A protein surface made mostly of greasy side chains gives a binder plenty to press against but few polar anchors to fix its position. That is the problem posed by this target, a DUF2922 domain-containing protein from Tepidibacillus, whose chain here may be one domain of a longer protein. Its site combines helix residues I33, V34, Q36, V37, Q40 and I41 with strand residue I22 and loop residues K44, I46 and F47. Most are nonpolar; K44 brings a positive charge.

The target chain reads: MTVKTLELIFQTAEGKNATISIPDPVEPLDPAIVNQVMAQIVTKNIFQFTSGEIVAAVSARTIERTVTDIALA

The binder is a nanobody, a single antibody domain that reaches its target through loops called CDRs. Its starting sequence reads: QVQLVESGGGLVQTGDSLRLSCAASGRISSVYTMGWFRQAPGKERELVAAINWYLGLAYYADFAKGRFTISRDNAKNMLYLRMSSLKPEDTAVYYCAASTDLVPGPRAEEYDYWGQGTQVTVSS

Folding the sequences together gives this model.
Amino acid sequence: MTVKTLELIFQTAEGKNATISIPDPVEPLDPAIVNQVMAQIVTKNIFQFTSGEIVAAVSARTIERTVTDIALA
Amino acid sequence: QVQLVESGGGLVQTGDSLRLSCAASGRISSVYTMGWFRQAPGKERELVAAINWYLGLAYYADFAKGRFTISRDNAKNMLYLRMSSLKPEDTAVYYCAASTDLVPGPRAEEYDYWGQGTQVTVSS
């Protein structure tokens, strides 16, 4: 079983990274849409972190996790 | 033109859970984000939660974090709000809303289409 997560990585006002995780992203991902969403998140400042407001987009990546059961008899 | 139809409201007791649904139809390809707003008597309409339709990015008002979950079903064009641990202060008319903005802020003016609303009443 494979599970995908989209991670959007930002820098906060205190200089720390903050990650917004999106489970089960729509495929295929359009990098232009991802970039535009990240830019709007920075501009609109709708997310709050203990290390301050989001000030810049850093990167985006997908993470895939595969779980394969070992049959026990 | 986008039509939104809410359902699932009702009278519940403190501590109960309730799931609201919103069916979207029409020119929904132009909608990037959908959300839930609520309006209690004597108060202004306030954002509860929103979700970006294409990426699934969800965001919540502070009062909703940890108790409410927004989700969508792209195949059925359905938006959901699961509300748990309900309190009397959650009593309001809940509205489904849709925005042509990619990531709208929390203000009602950033949403272009609205449903009729569904009443949620939480008794003590």

Residues are numbered sequentially along each chain. In the starting design, CDR2 supplies L55, L57 and Y59, which pack against the nonpolar surface. CDR3 supplies L102 and V103 for packing, while D101 and E110 form salt bridges with target K44. Every structure and every outcome described here is computed by a model, not measured at the bench.

The first design carries A58V in CDR2 and D101E in CDR3. Here is the predicted call: binding is flat, and the working design stays as it is. Binder A58 makes only slight contact with target F47, and V58 does no more. E101 keeps the salt bridge to K44 that D101 makes, though the backbone hydrogen bond from V103 to K44 disappears. The likely reason for the small effect is that aspartate and glutamate carry the same charge.

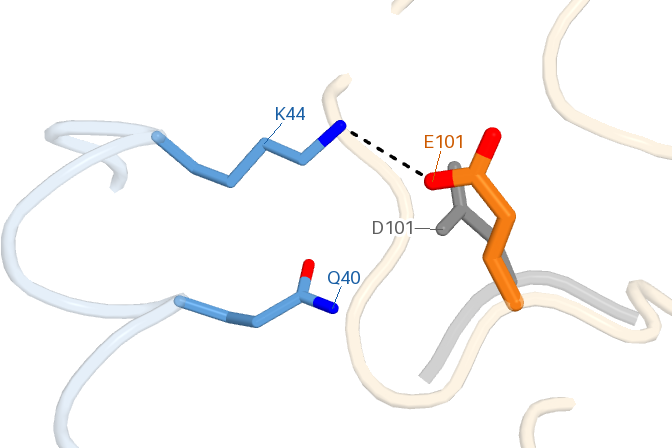
D101E in close-up, with the old side chain in gray, the new one in orange and target residues Q40 and K44 in blue. Only one of the repeated predictions is pictured each time, with dashes for its possible hydrogen bonds; the discussion ignores those that don't recur across predictions.

The next design pairs Y32K in CDR1 with D101G in CDR3. Predicted affinity for the target: improved. Both substitutions enter the working design. Position 32 has no steady target contact before or after. G101 gives up the salt bridge to K44, and V103 again loses its backbone bond there, but E110 still holds the lysine. Meanwhile binder Y54, itself unchanged, now packs on V26, and its side chain hydrogen-bonds to the backbone of P28 and D30. Those new contacts may outweigh the lost ones, though the pair leaves each substitution's share unknown.

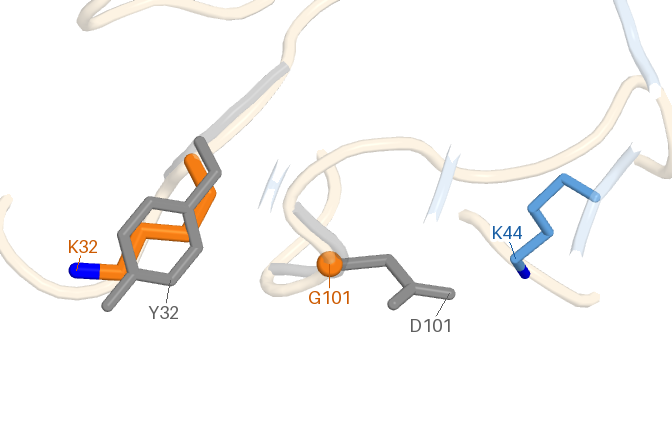
Y32K and D101G in close-up, with target residue K44.

L55N in CDR2 now joins P104I in CDR3. Verdict from the model: a severely impaired binder, so neither substitution is kept. L55 packs on target V34 and V37, while P104 only grazes K44. The variant has no reliably predicted pose, which leaves no new contacts to read. A plausible reason is that asparagine's polar side chain is a poor partner for two valines, but I104 could also contribute.

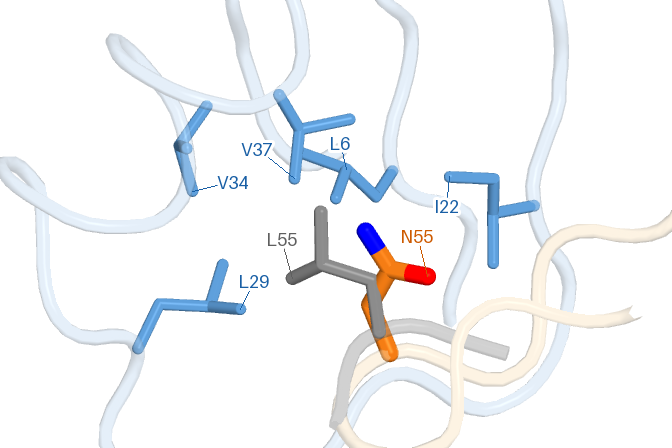
L55N laid onto the earlier design's pose, with target residues L6, I22, L29, V34 and V37.

Two CDR2 neighbors change next, Y54H and L55I. Here is the predicted call: binding is sharply down, and the working design is retained. Y54 packs on V26, D30 and I33 and hydrogen-bonds to the backbone of P28 and D30; H54 keeps only the packing on I33. I55 is still well buried, touching L6, I22, L29 and V37, but it leaves V34. The lost hydrogen bonds at 54 probably matter, yet this pair cannot separate them from the change at 55.

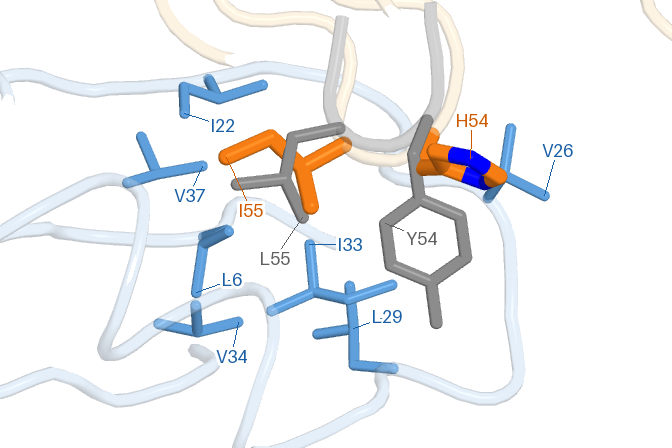
Y54H and L55I in close-up, with target residues L6, I22, V26, L29, I33, V34 and V37.

The next design combines Y59L in CDR2 with V103Q in CDR3. Predicted affinity for the target: greatly reduced. The working design stands. Y59 packs on I46 and F47, and V103 packs on V37, Q40 and I46 while its backbone bonds to Q40. With both replaced, the model cannot settle on a binding pose. Putting polar glutamine where valine meets nonpolar residues is a likely cost, and losing the aromatic ring at 59 may be another.

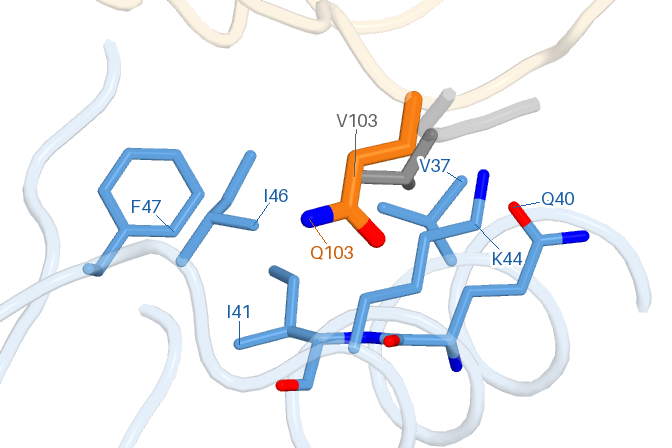
V103Q in close-up, with target residues V37, Q40, I41, K44, I46 and F47.

G105S and A108P both fall in CDR3. Verdict from the model: an impaired binder, and the substitutions are dropped. G105 lies at the margin of the interface near K44, and A108 has no steady target contact; neither replacement finds one. The changes appear elsewhere: L102 adds packing on Q40, Y54 loses D30, and V103 loses its backbone bond to Q40. Perhaps the loop's shape is disturbed, since both glycine and proline strongly affect backbone freedom, but the contacts do not prove it.

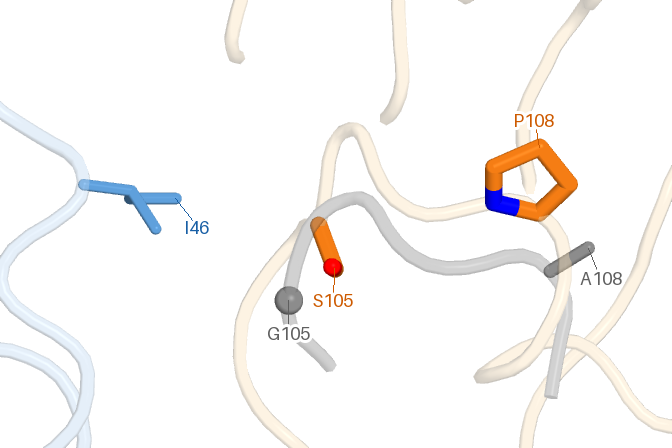
G105S and A108P in close-up, with target residue I46.

Now L57G in CDR2 is combined with G105A in CDR3. Here is the predicted call: binding is far down, and the working design does not change. L57 packs on I22, I41 and F47, whereas G105 has only a slight contact with K44. No dependable pose emerges for the variant. Glycine has no side chain to fill the space leucine occupies, which is the likelier source of the damage, although A105 is present too.

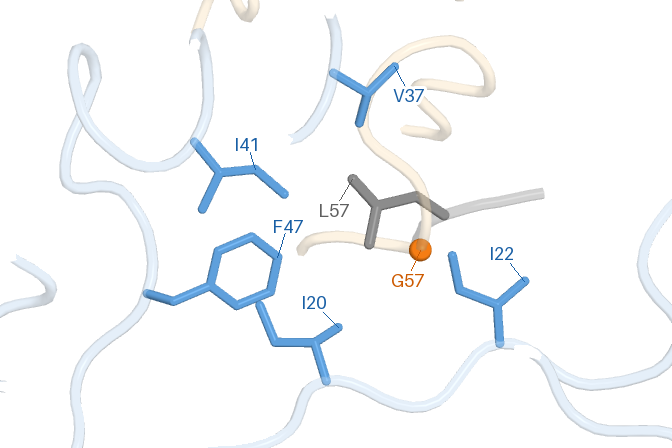
L57G laid onto the earlier design's pose, with target residues I20, I22, V37, I41 and F47.

Y54D in CDR2 comes together with L102F in CDR3. Predicted affinity for the target: essentially unchanged, so the working design remains in place. D54 retains packing on I33 but loses the tyrosine's other contacts, including its hydrogen bonds. F102 keeps Q36 and V37, adds I33 and Q40, and gains a backbone bond to Q40. L55 also picks up L6 and I33. A loss at 54 may be offset by the larger aromatic surface at 102, but only the sum is visible.

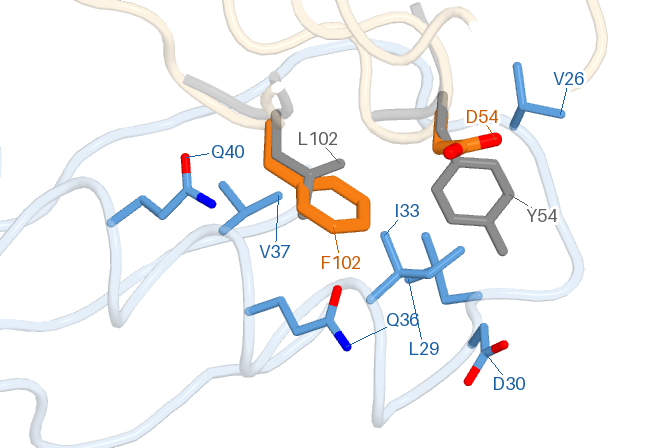
Y54D and L102F in close-up, with target residues V26, L29, D30, I33, Q36, V37 and Q40.

L102F returns, this time with L57I in CDR2. Verdict from the model: an impaired binder, and neither substitution carries forward. F102 makes the same broad set of contacts as before. I57 still packs on I22 and F47 but no longer on I41. The differently branched isoleucine may fill this space less well than leucine, though the result belongs to the pair.

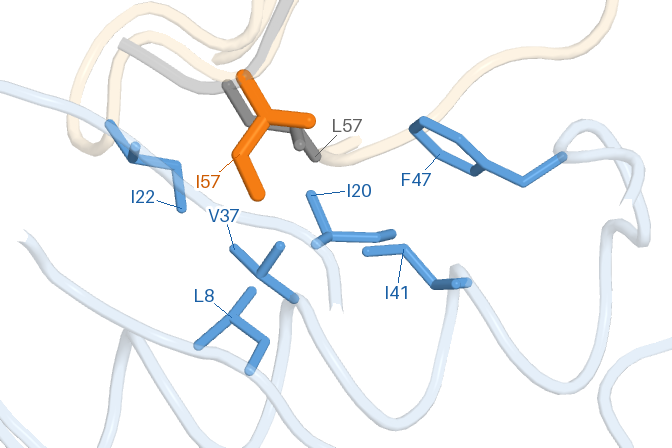
L57I in close-up, with target residues L8, I20, I22, V37, I41 and F47.

L57R stands alone, so whatever happens can be assigned to it. Here is the predicted call: binding is far down, and L57 stays in the working design. Leucine's packing on I22, I41 and F47 gives way to a variant the model cannot place with confidence. The likely reason is charge: arginine is costly to bury among nonpolar side chains.

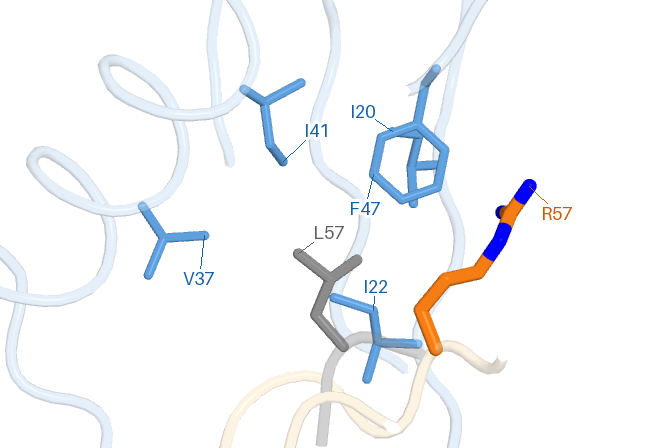
L57R in close-up, with target residues I20, I22, V37, I41 and F47.

Two CDR2 leucines become aromatic in L55F with L57W. Predicted affinity for the target: greatly reduced. The working design keeps both leucines. L55 packs on V34 and V37, and L57 on I22, I41 and F47; the variant yields no trustworthy pose. Both replacements are nonpolar, so greasiness alone is not enough. Their bulk may be too great for the space, but the two effects cannot be told apart.

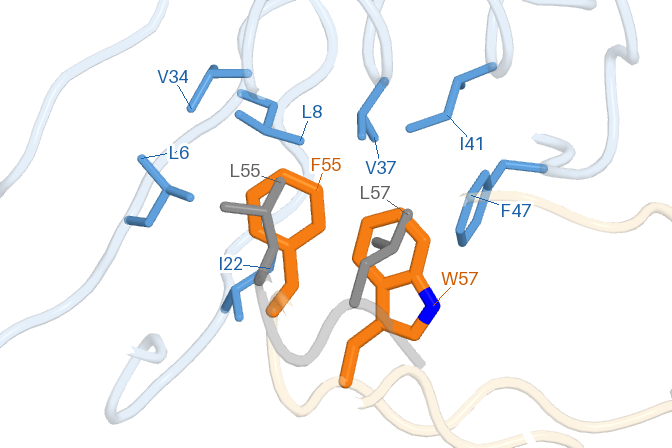
L55F and L57W in close-up, with target residues L6, L8, I22, V34, V37, I41 and F47.

Y59F in CDR2 accompanies G105A in CDR3. Verdict from the model: an impaired binder, so the working design is unaltered. F59 packs on I46 and F47 just as Y59 does, and A105 has no steady contact. V103 gains packing on K44 but loses its backbone bond to Q40, and Y54 loses D30. The direct contacts at 59 do not explain the decline, and its cause remains open.

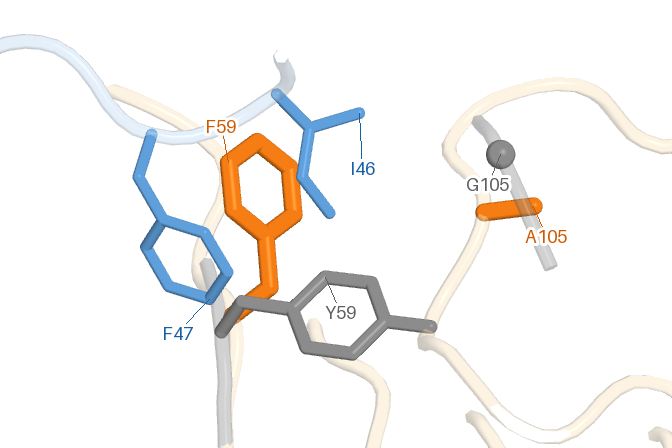
Y59F and G105A in close-up, with target residues I46 and F47.

N52Q is a single substitution in CDR2. Here is the predicted call: binding is up, and Q52 joins the working design. N52 only brushes target V37, while Q52 packs on it. L55 also gains I22, although Y54 gives up its packing on D30 and its hydrogen bond to the backbone of P28. Glutamine keeps the same polar group on a longer side chain, and that extra reach probably helps.

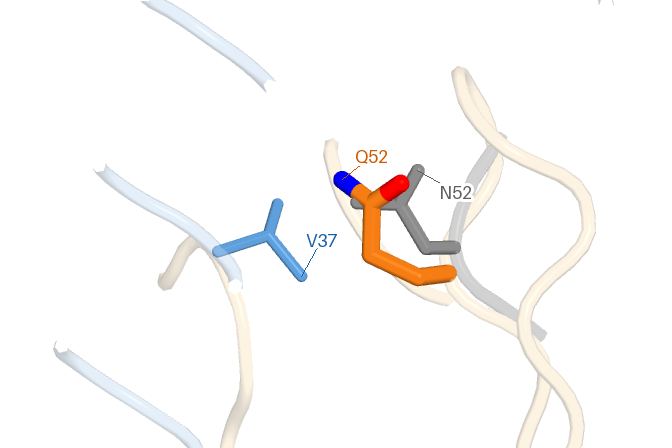
N52Q in close-up, with target residue V37.

V103L and P106F both enlarge nonpolar side chains in CDR3. Predicted affinity for the target: improved, and both enter the working design. V103 packs on V37 and Q40; L103 gives up V37, keeps Q40 and adds I41 and I46, with backbone bonds to Q40 and K44. P106 only skims I46, whereas F106 packs on it. Greater nonpolar surface near I46 is a reasonable explanation, but the credit is shared.

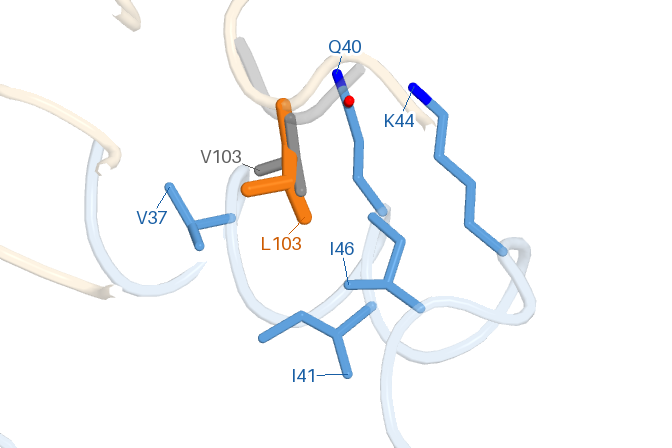
V103L in close-up, with target residues V37, Q40, I41, K44 and I46.

Y54F removes a single hydroxyl group in CDR2. Verdict from the model: an impaired binder, and Y54 remains. The tyrosine packs on V26 and I33, and its side chain hydrogen-bonds to the backbone of D30. F54 is left with a backbone-to-backbone bond to V26. L55 shifts as well, gaining I33 and V34 but losing I22. Because phenylalanine lacks the hydroxyl, loss of the bond to D30 is a likely part of the cost.

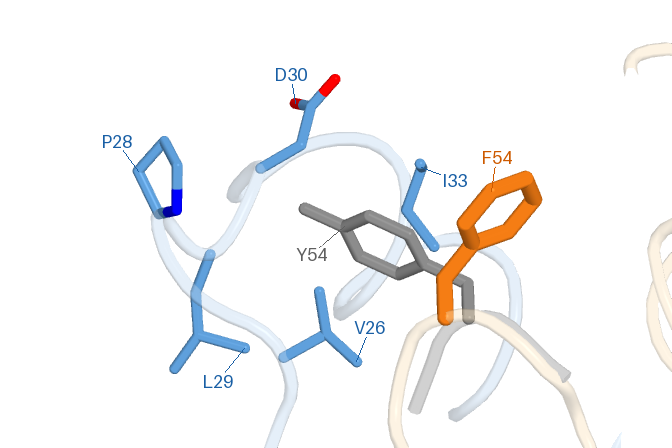
Y54F in close-up, with target residues V26, P28, L29, D30 and I33.

G56F in CDR2 is tried with L102R in CDR3. Here is the predicted call: binding is far down, and the working design is left alone. G56 barely meets I22, while L102 packs on Q36, V37 and Q40. The variant has no pose the model trusts. Arginine's charge suits the nonpolar part of this contact poorly, but the bulk of F56 could be equally to blame.

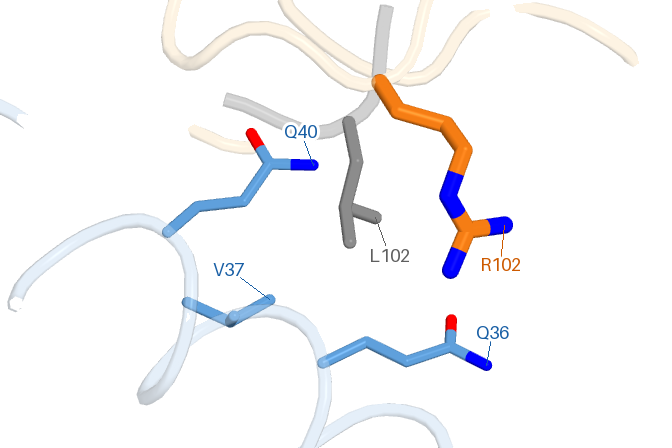
L102R laid onto the earlier design's pose, with target residues Q36, V37 and Q40.

L55I appears again, now by itself. Predicted affinity for the target: reduced, and L55 is kept. Both leucine and isoleucine pack on I22 and V37, so the listed contacts do not account for the drop. The two side chains are equally greasy but differ in shape, which may be what matters.

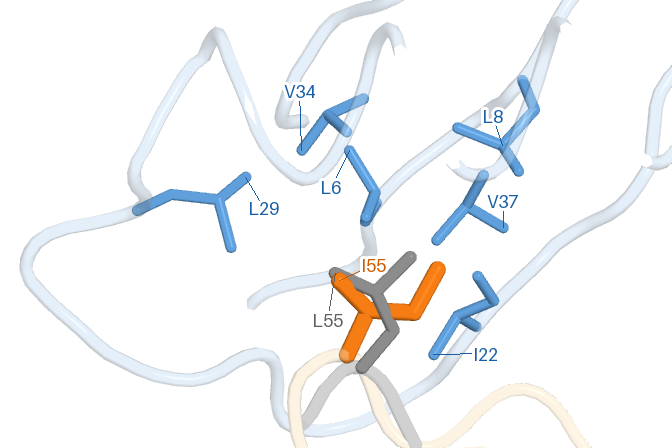
L55I in close-up, with target residues L6, L8, I22, L29, V34 and V37.

The best design therefore carries Y32K, N52Q, D101G, V103L and P106F, and is predicted to bind far better than the starting one. Its sequence reads: QVQLVESGGGLVQTGDSLRLSCAASGRISSVKTMGWFRQAPGKERELVAAIQWYLGLAYYADFAKGRFTISRDNAKNMLYLRMSSLKPEDTAVYYCAASTGLLPGFRAEEYDYWGQGTQVTVSS

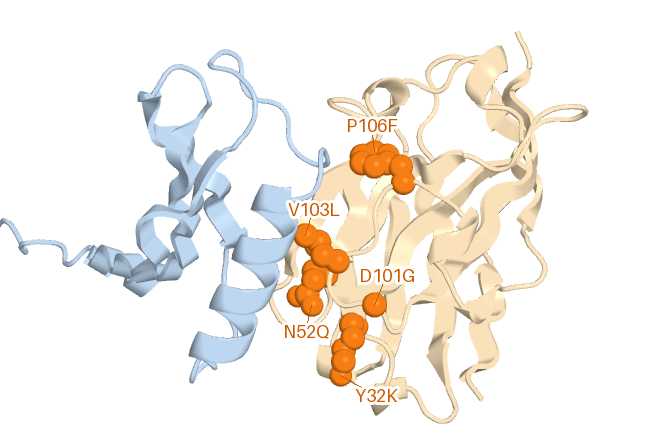
The whole final complex, with the target in pale blue, the binder in pale orange and the side chains that differ from the start as orange spheres.

Taken together, the predictions favor a binder that fits this greasy surface closely. L55 and L57 are the CDR2 core: leucine outperforms every replacement tried, and the single substitutions L55I and L57R show that both shape and charge can matter. Beside them, Q52 is favored for its reach to V37. Y54 is best kept as tyrosine, able to pack and hydrogen-bond at once; the neutral result for Y54D comes with L102F and does not show that aspartate is harmless. Y59 also looks worth keeping, though its replacements were tested only in pairs.

In CDR3, position 102 wants a nonpolar side chain. Leucine is the safer choice, since phenylalanine adds contacts without a predicted gain in either pairing. Leucine at 103 and phenylalanine at 106 are favored together, near I46. E110 supplies the salt bridge to K44, and a second acid at 101 appears dispensable, with the caution that D101G arrived alongside Y32K. G105 is best left alone, as both designs that replace it with alanine and the one with serine are predicted to be weaker, always with a partner change. Above all, avoid charge at 57, and be wary of polar groups at 55 and 103, of arginine at 102, and of oversized aromatics in place of the CDR2 leucines.